Point mutations in a minibinder against a Succinivibrionaceae amidase

The binder covered a mixed surface on an N-acetylmuramoyl-L-alanine amidase from Succinivibrionaceae. This surface was formed largely by loops, with some helix and strand, and it placed hydrophobic side chains next to several positively charged ones.

Target sequence: MANSPLVSYTKLSPNHSGKRTHTIDRITPHAVVGQLSVERICDCFKDRSRQASCNYAIGADGRIGLCVDEQNRSWCSSSRDNDQRAVTIECASDLTEPYTMKPEVYAAMVDLCVDICRRNGKKRLLWIADRDKALIYEVKSDEMLLTVHRWFARKSCPGNWLFGKLGDLAQEVNSRLGE

Starting sequence of the 63-residue helical minibinder: DEKEELKKLYKILKKVFKKIKKYNSEPAVQKFKKQEKDMLKNSKLSPEKLLEFIEDVAIQYLL

This is the structural model for those sequences.
Amino acid sequence: MANSPLVSYTKLSPNHSGKRTHTIDRITPHAVVGQLSVERICDCFKDRSRQASCNYAIGADGRIGLCVDEQNRSWCSSSRDNDQRAVTIECASDLTEPYTMKPEVYAAMVDLCVDICRRNGKKRLLWIADRDKALIYEVKSDEMLLTVHRWFARKSCPGNWLFGKLGDLAQEVNSRLGE
Amino acid sequence: DEKEELKKLYKILKKVFKKIKKYNSEPAVQKFKKQEKDMLKNSKLSPEKLLEFIEDVAIQYLL
């Protein structure tokens, strides 16, 4: 299993559980809470004491970083089950609600989701806005499900701006996958 | 100017602190208050240093 070719910066975190115990069938985008560079996002996860990580980072200028190899389970969503299934992405955002992301970040997120879906054999990215319906849904072999941190912990992540955009994100990714 | 930028950043810090209080335990909130007090010891605080502090505490307490 290869990492995305869209990566332009790598700083691997020790905070991961090694090889996944489930096939990748989820993507979980996060707001990092700060308009940070990709280098600074990856630095957040460099020390074992942090006890957190993500697979990919998207800095404020849209550059994509790698923090944990895609084949490995990250420590990102406060859910062992979700982290085993999800490629996790930490994206630069405003410091305050609604945690707005810059256009470059959103565009990179679309590009990265398309790449992840293609390389993992997924033909559709799904957004099911209701937590209970989403978590009960049986993801088909050619499907990728969007999940969000707030479904698994008492947190606002990914913030209201991105949460409100996830339907549009999935639609744009699906348009590109439909070729 | 620098004074206007600092004023805006202090408003952002107040909003970040409100979220820190909402999502963290009381011991963690007290740890933040100590970090803030230590930061304020620097009487020549620049906008760049204040922004860096806000980003660091947002990472520490909200990420």

All structures and effects on binding were computed with a model, not measured. Each design added one mutation to the current lead, the best design up to that point, and was compared with it.

The first design changed binder Glu55 to Arg. This glutamate, in helix 3, lay against target Leu36, Arg40 and Leu95 and formed a salt bridge with the arginine. Predicted affinity was far lower, and the model could not place the binder reliably. Reversing the charge probably turned an attraction to target Arg40 into a repulsion.

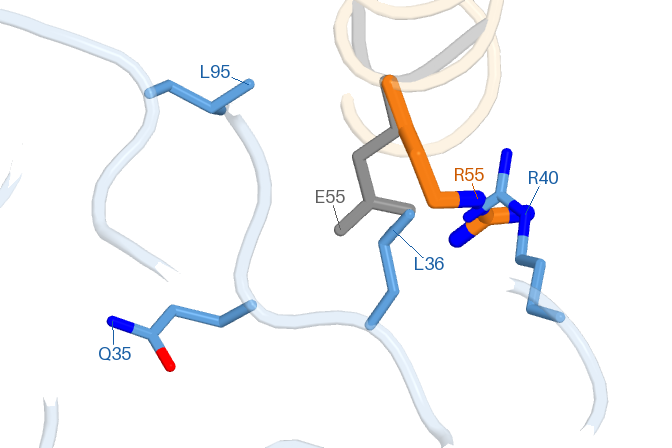
Binder Glu55 to Arg is overlaid on the earlier pose, with the old side chain gray, the new one orange, and target Gln35, Leu36, Arg40 and Leu95 blue. Dashes in these pictures mark polar contacts in a single prediction; the discussion ignores those that don't recur across predictions.

In helix 1 of the binder, Val16 to Ile enlarged a side chain that only grazed target Leu95 and Thr96. The result was a large predicted loss, with no dependable binding mode. There may have been no room for an extra carbon, although such light contacts did not explain the size of the effect.

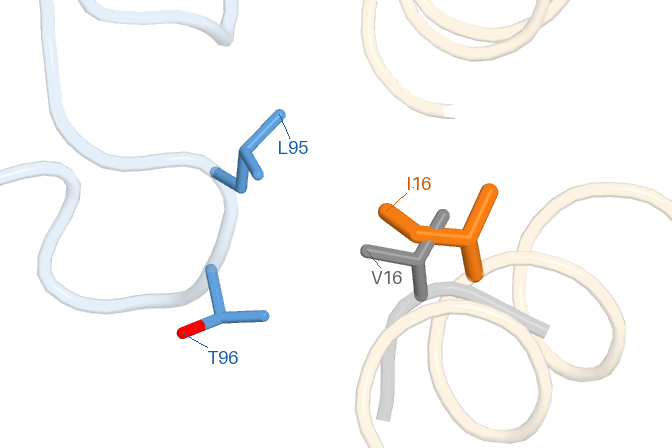
Binder Val16 to Ile is shown with target Leu95 and Thr96.

Leu63 to Tyr altered the binder's C-terminal residue, which nestled among target Val32, Cys44, Phe45 and Arg50 and made a backbone hydrogen bond to target Lys155. The mutation was predicted to destabilize the complex severely, and the binder's position became uncertain. A rigid, hydroxyl-bearing ring was probably a poor fit for the space that leucine filled.

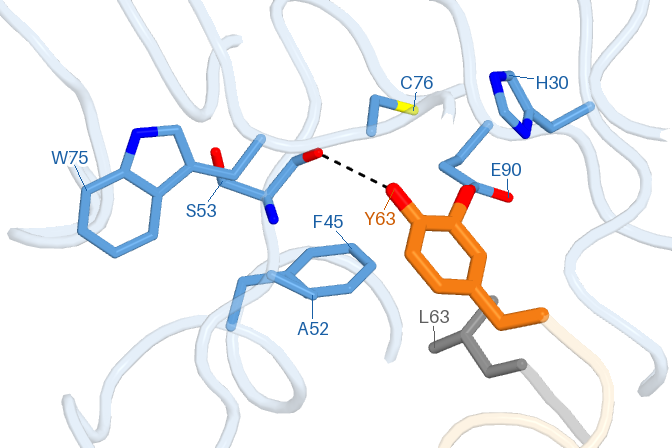
Binder Leu63 to Tyr is shown with target residues including His30, Phe45, Trp75 and Glu90.

Binder Ile54 to Phe replaced a helix 3 residue that rested on target Leu95. By the model, this design was much less likely to bind, and no convincing complex emerged. Both side chains are hydrophobic, which suggested that size and shape mattered at this contact.

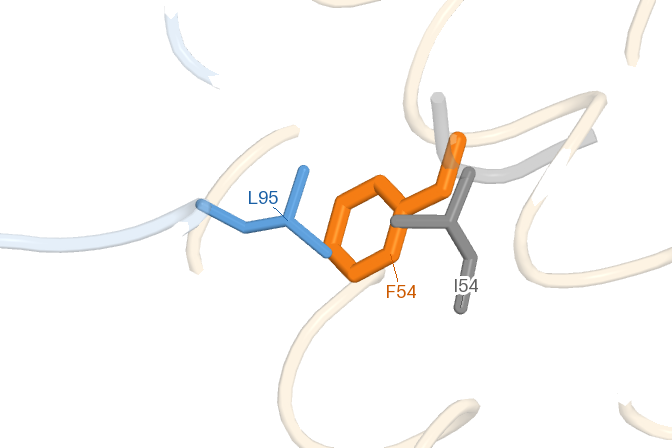
Binder Ile54 to Phe is shown beside target Leu95.

Glu55 to Phe put an aromatic ring where the binder's glutamate had touched target Leu36 and Leu95 and paired with target Arg40. The predicted effect was strongly negative, leaving the bound arrangement unresolved. Added hydrophobicity near the two leucines apparently could not substitute for the salt bridge.

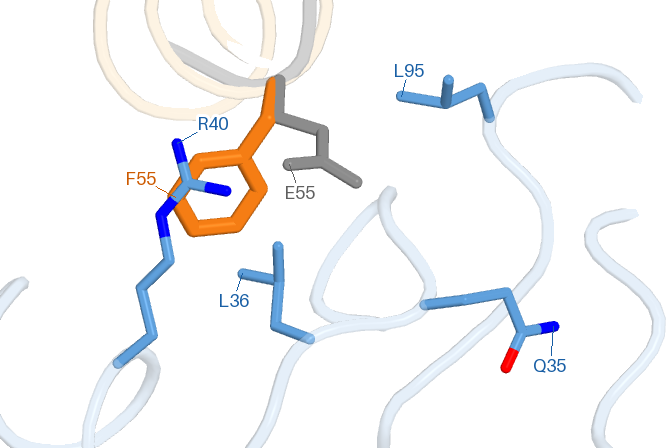
Binder Glu55 to Phe is overlaid on the earlier pose near target Gln35, Leu36, Arg40 and Leu95.

Glu52 to Gln neutralized a residue in binder helix 3 that made only marginal contact with target Arg40. Predicted affinity was higher, and this design became the current lead. The glutamine touched the arginine just as lightly, so the contacts did not explain the gain. One possibility is that it eased repulsion from Glu55 and Asp56 on the next turn of the binder helix.

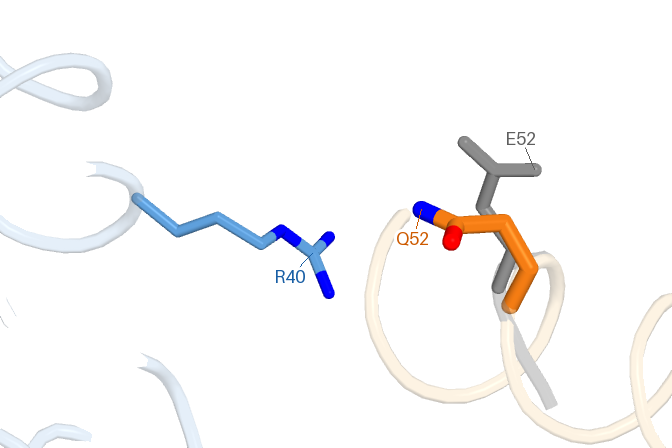
Binder Glu52 to Gln is shown beside target Arg40.

With Gln52 carried forward, Lys19 to Thr changed a residue in binder helix 1 that brushed target Glu97, Tyr99 and Ser156. A large predicted loss followed, and the model found no reliable placement. Threonine branches close to the backbone and is a poor helix former, so it may have disturbed this part of the binder.

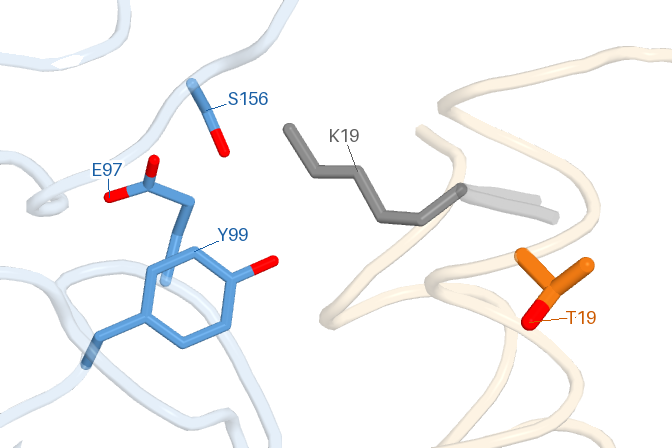
Binder Lys19 to Thr is overlaid on the earlier pose near target Glu97, Tyr99 and Ser156.

Binder Glu55 to Asn substituted a shorter, neutral amide for the glutamate, which in the current lead contacted target Leu36 and Leu95 and kept its salt bridge to target Arg40. Predicted affinity fell sharply, and the binding geometry was uncertain. Polarity alone seemed insufficient without the charge and reach of glutamate.

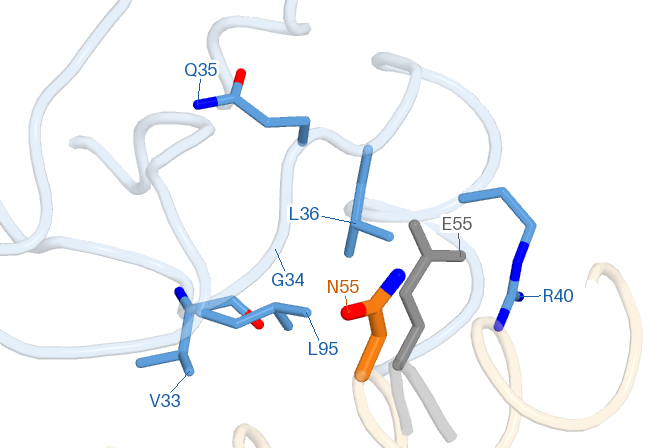
Binder Glu55 to Asn is shown with target residues including Val33, Leu36, Arg40 and Leu95.

Lys19 to Ala reduced the binder lysine that skimmed target Glu97, Tyr99 and Ser156 to a methyl group. This mutation was predicted to stabilize the complex, and it joined Gln52 in the current lead. The alanine kept only a faint contact with target Tyr99, while binder Leu62 gained packing against target Val33. Threonine had also removed the charge, so charge removal alone was an unlikely explanation. A small, helix-favoring residue may instead have let the binder settle more closely.

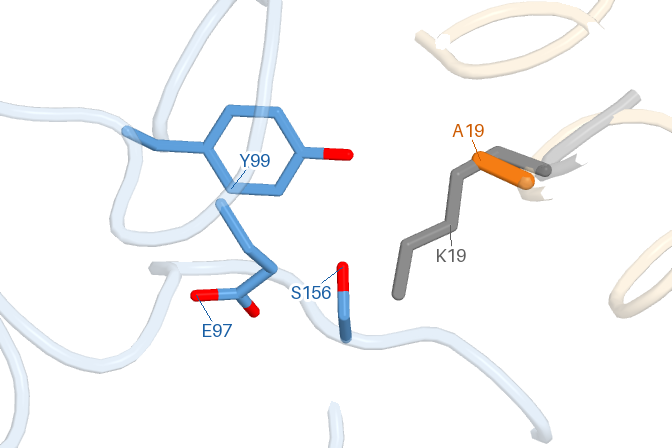
Binder Lys19 to Ala is shown with target Glu97, Tyr99 and Ser156.

Lys14 to Glu reversed a charge in binder helix 1 at a position with no persistent target contact. The model rated the design far less likely to bind and gave it no well-defined orientation. The interface contacts offered no explanation, though a change in the binder's internal charge balance may have contributed.

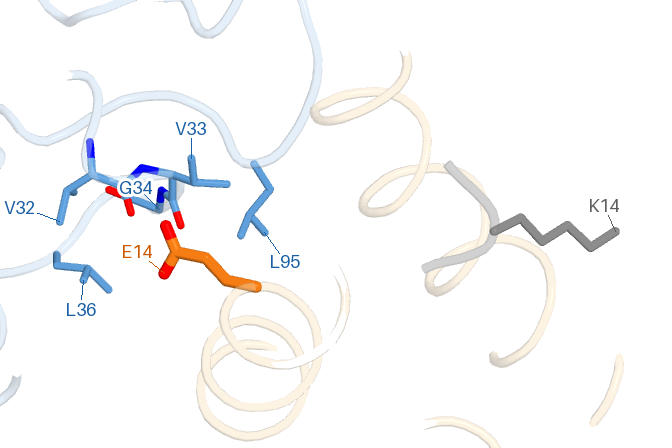
Binder Lys14 to Glu is overlaid on the earlier pose with target Val32, Val33, Gly34, Leu36 and Leu95.

Leu63 to Arg introduced a long, charged side chain where the binder's terminal leucine sat against target Val32, Cys44, Phe45 and Arg50. The predicted loss was large, and no trustworthy interface remained. Arginine was probably ill suited to a mostly nonpolar site bordered by the positive charges of target Arg50 and Lys155. Together with the tyrosine result, this pointed to a preference for a compact aliphatic residue.

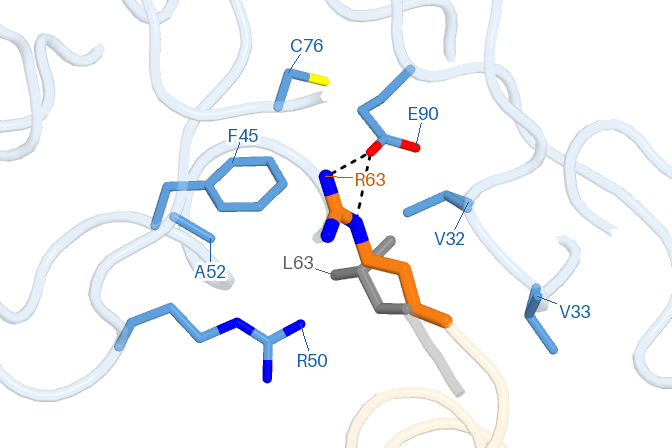
Binder Leu63 to Arg is shown with target residues including Val32, Phe45, Arg50 and Glu90.

Lys22 to Arg preserved the charge of a residue in binder helix 1 that made a backbone hydrogen bond to target Arg154. Predicted affinity was much lower, and the binder could not be positioned with confidence. A backbone contact did not readily account for this sensitivity, although the bulkier guanidinium group might have altered the local geometry.

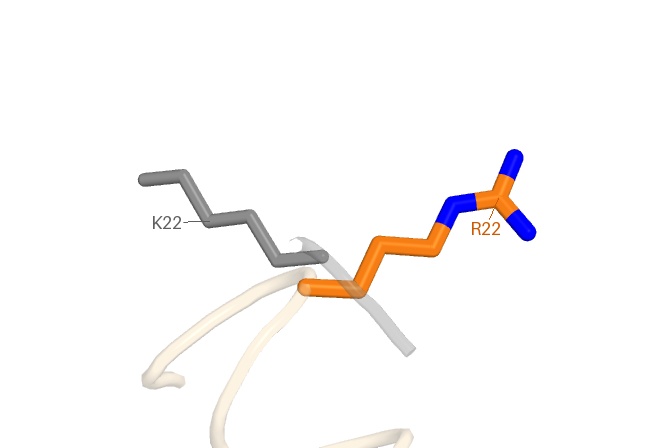
Binder Lys22 to Arg is shown with no target residue near enough to be drawn.

Tyr23 to Lys exchanged the neighboring binder residue, whose ring lay along target Arg154, Lys155 and Ser156, for a flexible, positively charged one. The mutation was predicted to destabilize the complex greatly, and no clear binding mode was found. It likely sacrificed the ring's packing while bringing a like charge up to a basic loop.

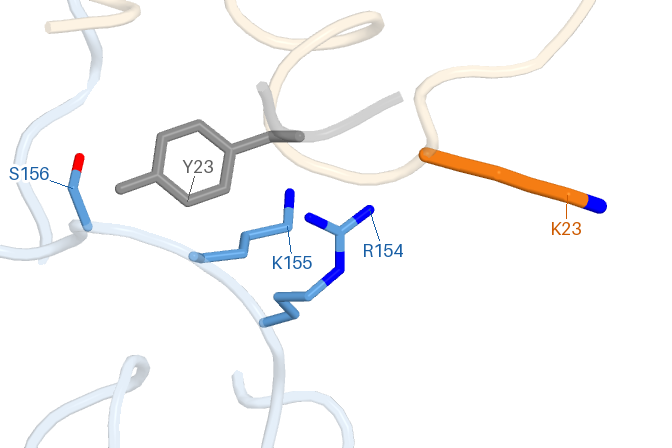
Binder Tyr23 to Lys is overlaid on the earlier pose near target Arg154, Lys155 and Ser156.

Binder Tyr23 to Thr placed a small, neutral side chain where the ring had met the same three target residues. The predicted effect was negative. The binder remained on the target, but the threonine made only glancing contact with target Arg154 and Lys155. It was probably too short to cover the loop as tyrosine had.

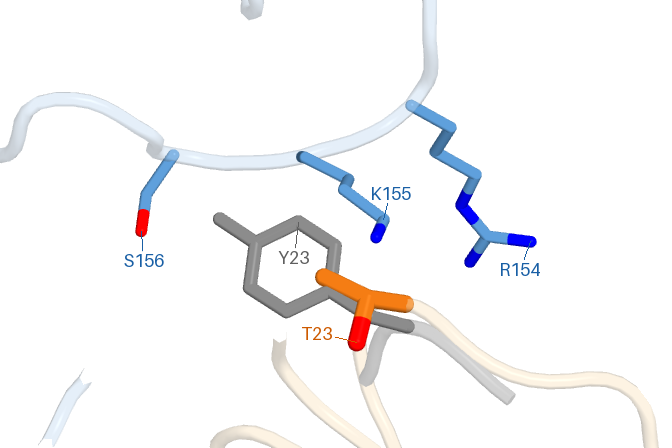
Binder Tyr23 to Thr is shown with target Arg154, Lys155 and Ser156.

Glu55 to His set an imidazole in place of the binder carboxylate that paired with target Arg40 beside target Leu36 and Leu95. Predicted affinity was lower. The histidine still lay against both leucines but no longer engaged the arginine. Binder Asp56 also lost its salt bridge to target Arg40, and binder Leu63 lost its packing against target Cys44 and Arg50. These changes suggested that the glutamate helped to hold the end of helix 3 in position.

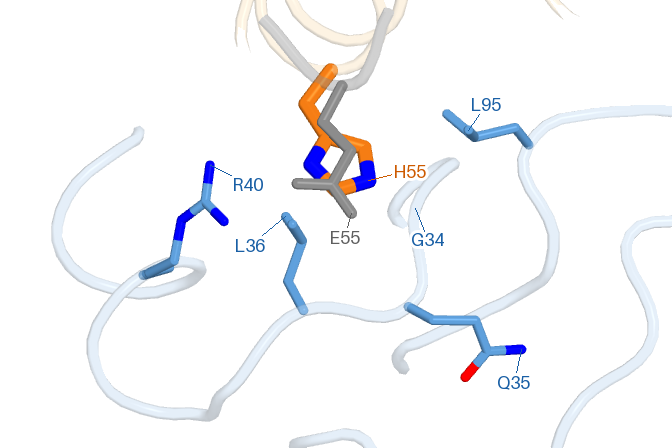
Binder Glu55 to His is shown with target Gly34, Gln35, Leu36, Arg40 and Leu95.

Tyr23 to Asp placed a negative charge where the binder's ring had rested on target Arg154, Lys155 and Ser156. The outcome was a large predicted loss, without a credible bound structure. Although its charge complemented the loop, aspartate probably lacked the necessary reach and surface. All three substitutions here were consistent with a need for the broad ring.

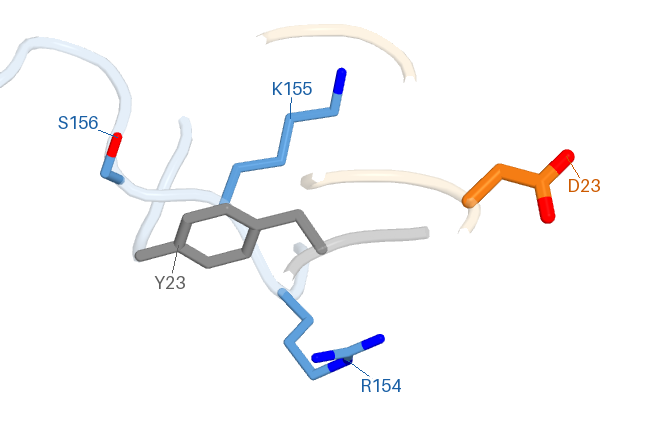
Binder Tyr23 to Asp is overlaid on the earlier pose near target Arg154, Lys155 and Ser156.

Gln52 to Lys added a positive charge at the binder position that lightly touched target Arg40. Predicted affinity was essentially unchanged, and the current lead was retained. The lysine lay close to the like charge of target Arg40, and binder Leu63 lost its packing against target Arg50. The similar showing of lysine and glutamine suggested that the earlier gain came from removing glutamate rather than from a specific glutamine interaction.

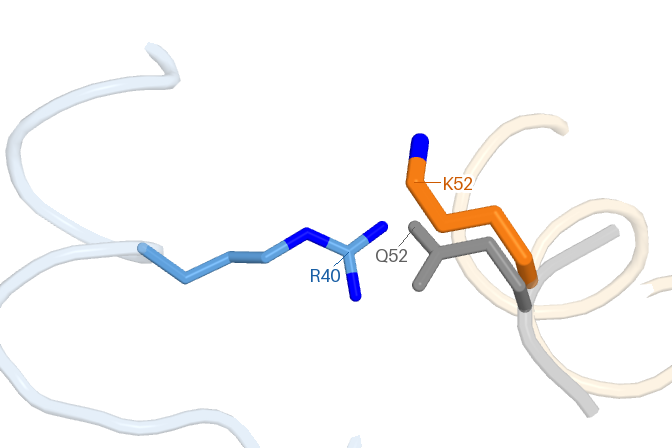
Binder Gln52 to Lys is shown beside target Arg40.

The best design overall combined Glu52 to Gln with Lys19 to Ala. Its predicted affinity was far higher than that of the starting design, and its interface was modelled with confidence. It kept the original contacts and added packing of binder Ala58 and Leu62 against target Val33.

Final sequence: DEKEELKKLYKILKKVFKAIKKYNSEPAVQKFKKQEKDMLKNSKLSPEKLLQFIEDVAIQYLL

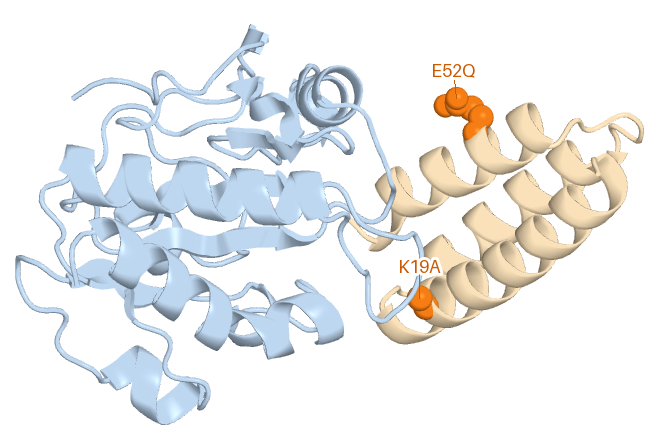
The whole final complex is shown with the target pale blue, the binder pale orange, and the mutated binder side chains Ala19 and Gln52 as orange spheres.

Taken together, the predictions favored a binder with three main anchors. Glutamate at position 55, supported by Asp56, paired with target Arg40. Leucine at position 63 filled the site around target Val32, Cys44 and Phe45, and tyrosine at position 23 covered the target loop from Arg154 to Ser156. Aliphatic packing linked these anchors, with binder Ile12 and Ile54 on target Leu95, binder Ile59 on target Leu36 and Cys44, and binder Ala58 and Leu62 on target Val33, although of these only Ile54 was varied.

The predicted gains came from the rim of the interface, where the model favored alanine at binder position 19 and glutamine, or about equally lysine, at position 52. The predictions argued against replacing the anchors, enlarging binder Val16, Lys22 or Ile54, or introducing threonine at position 19 or glutamate at position 14.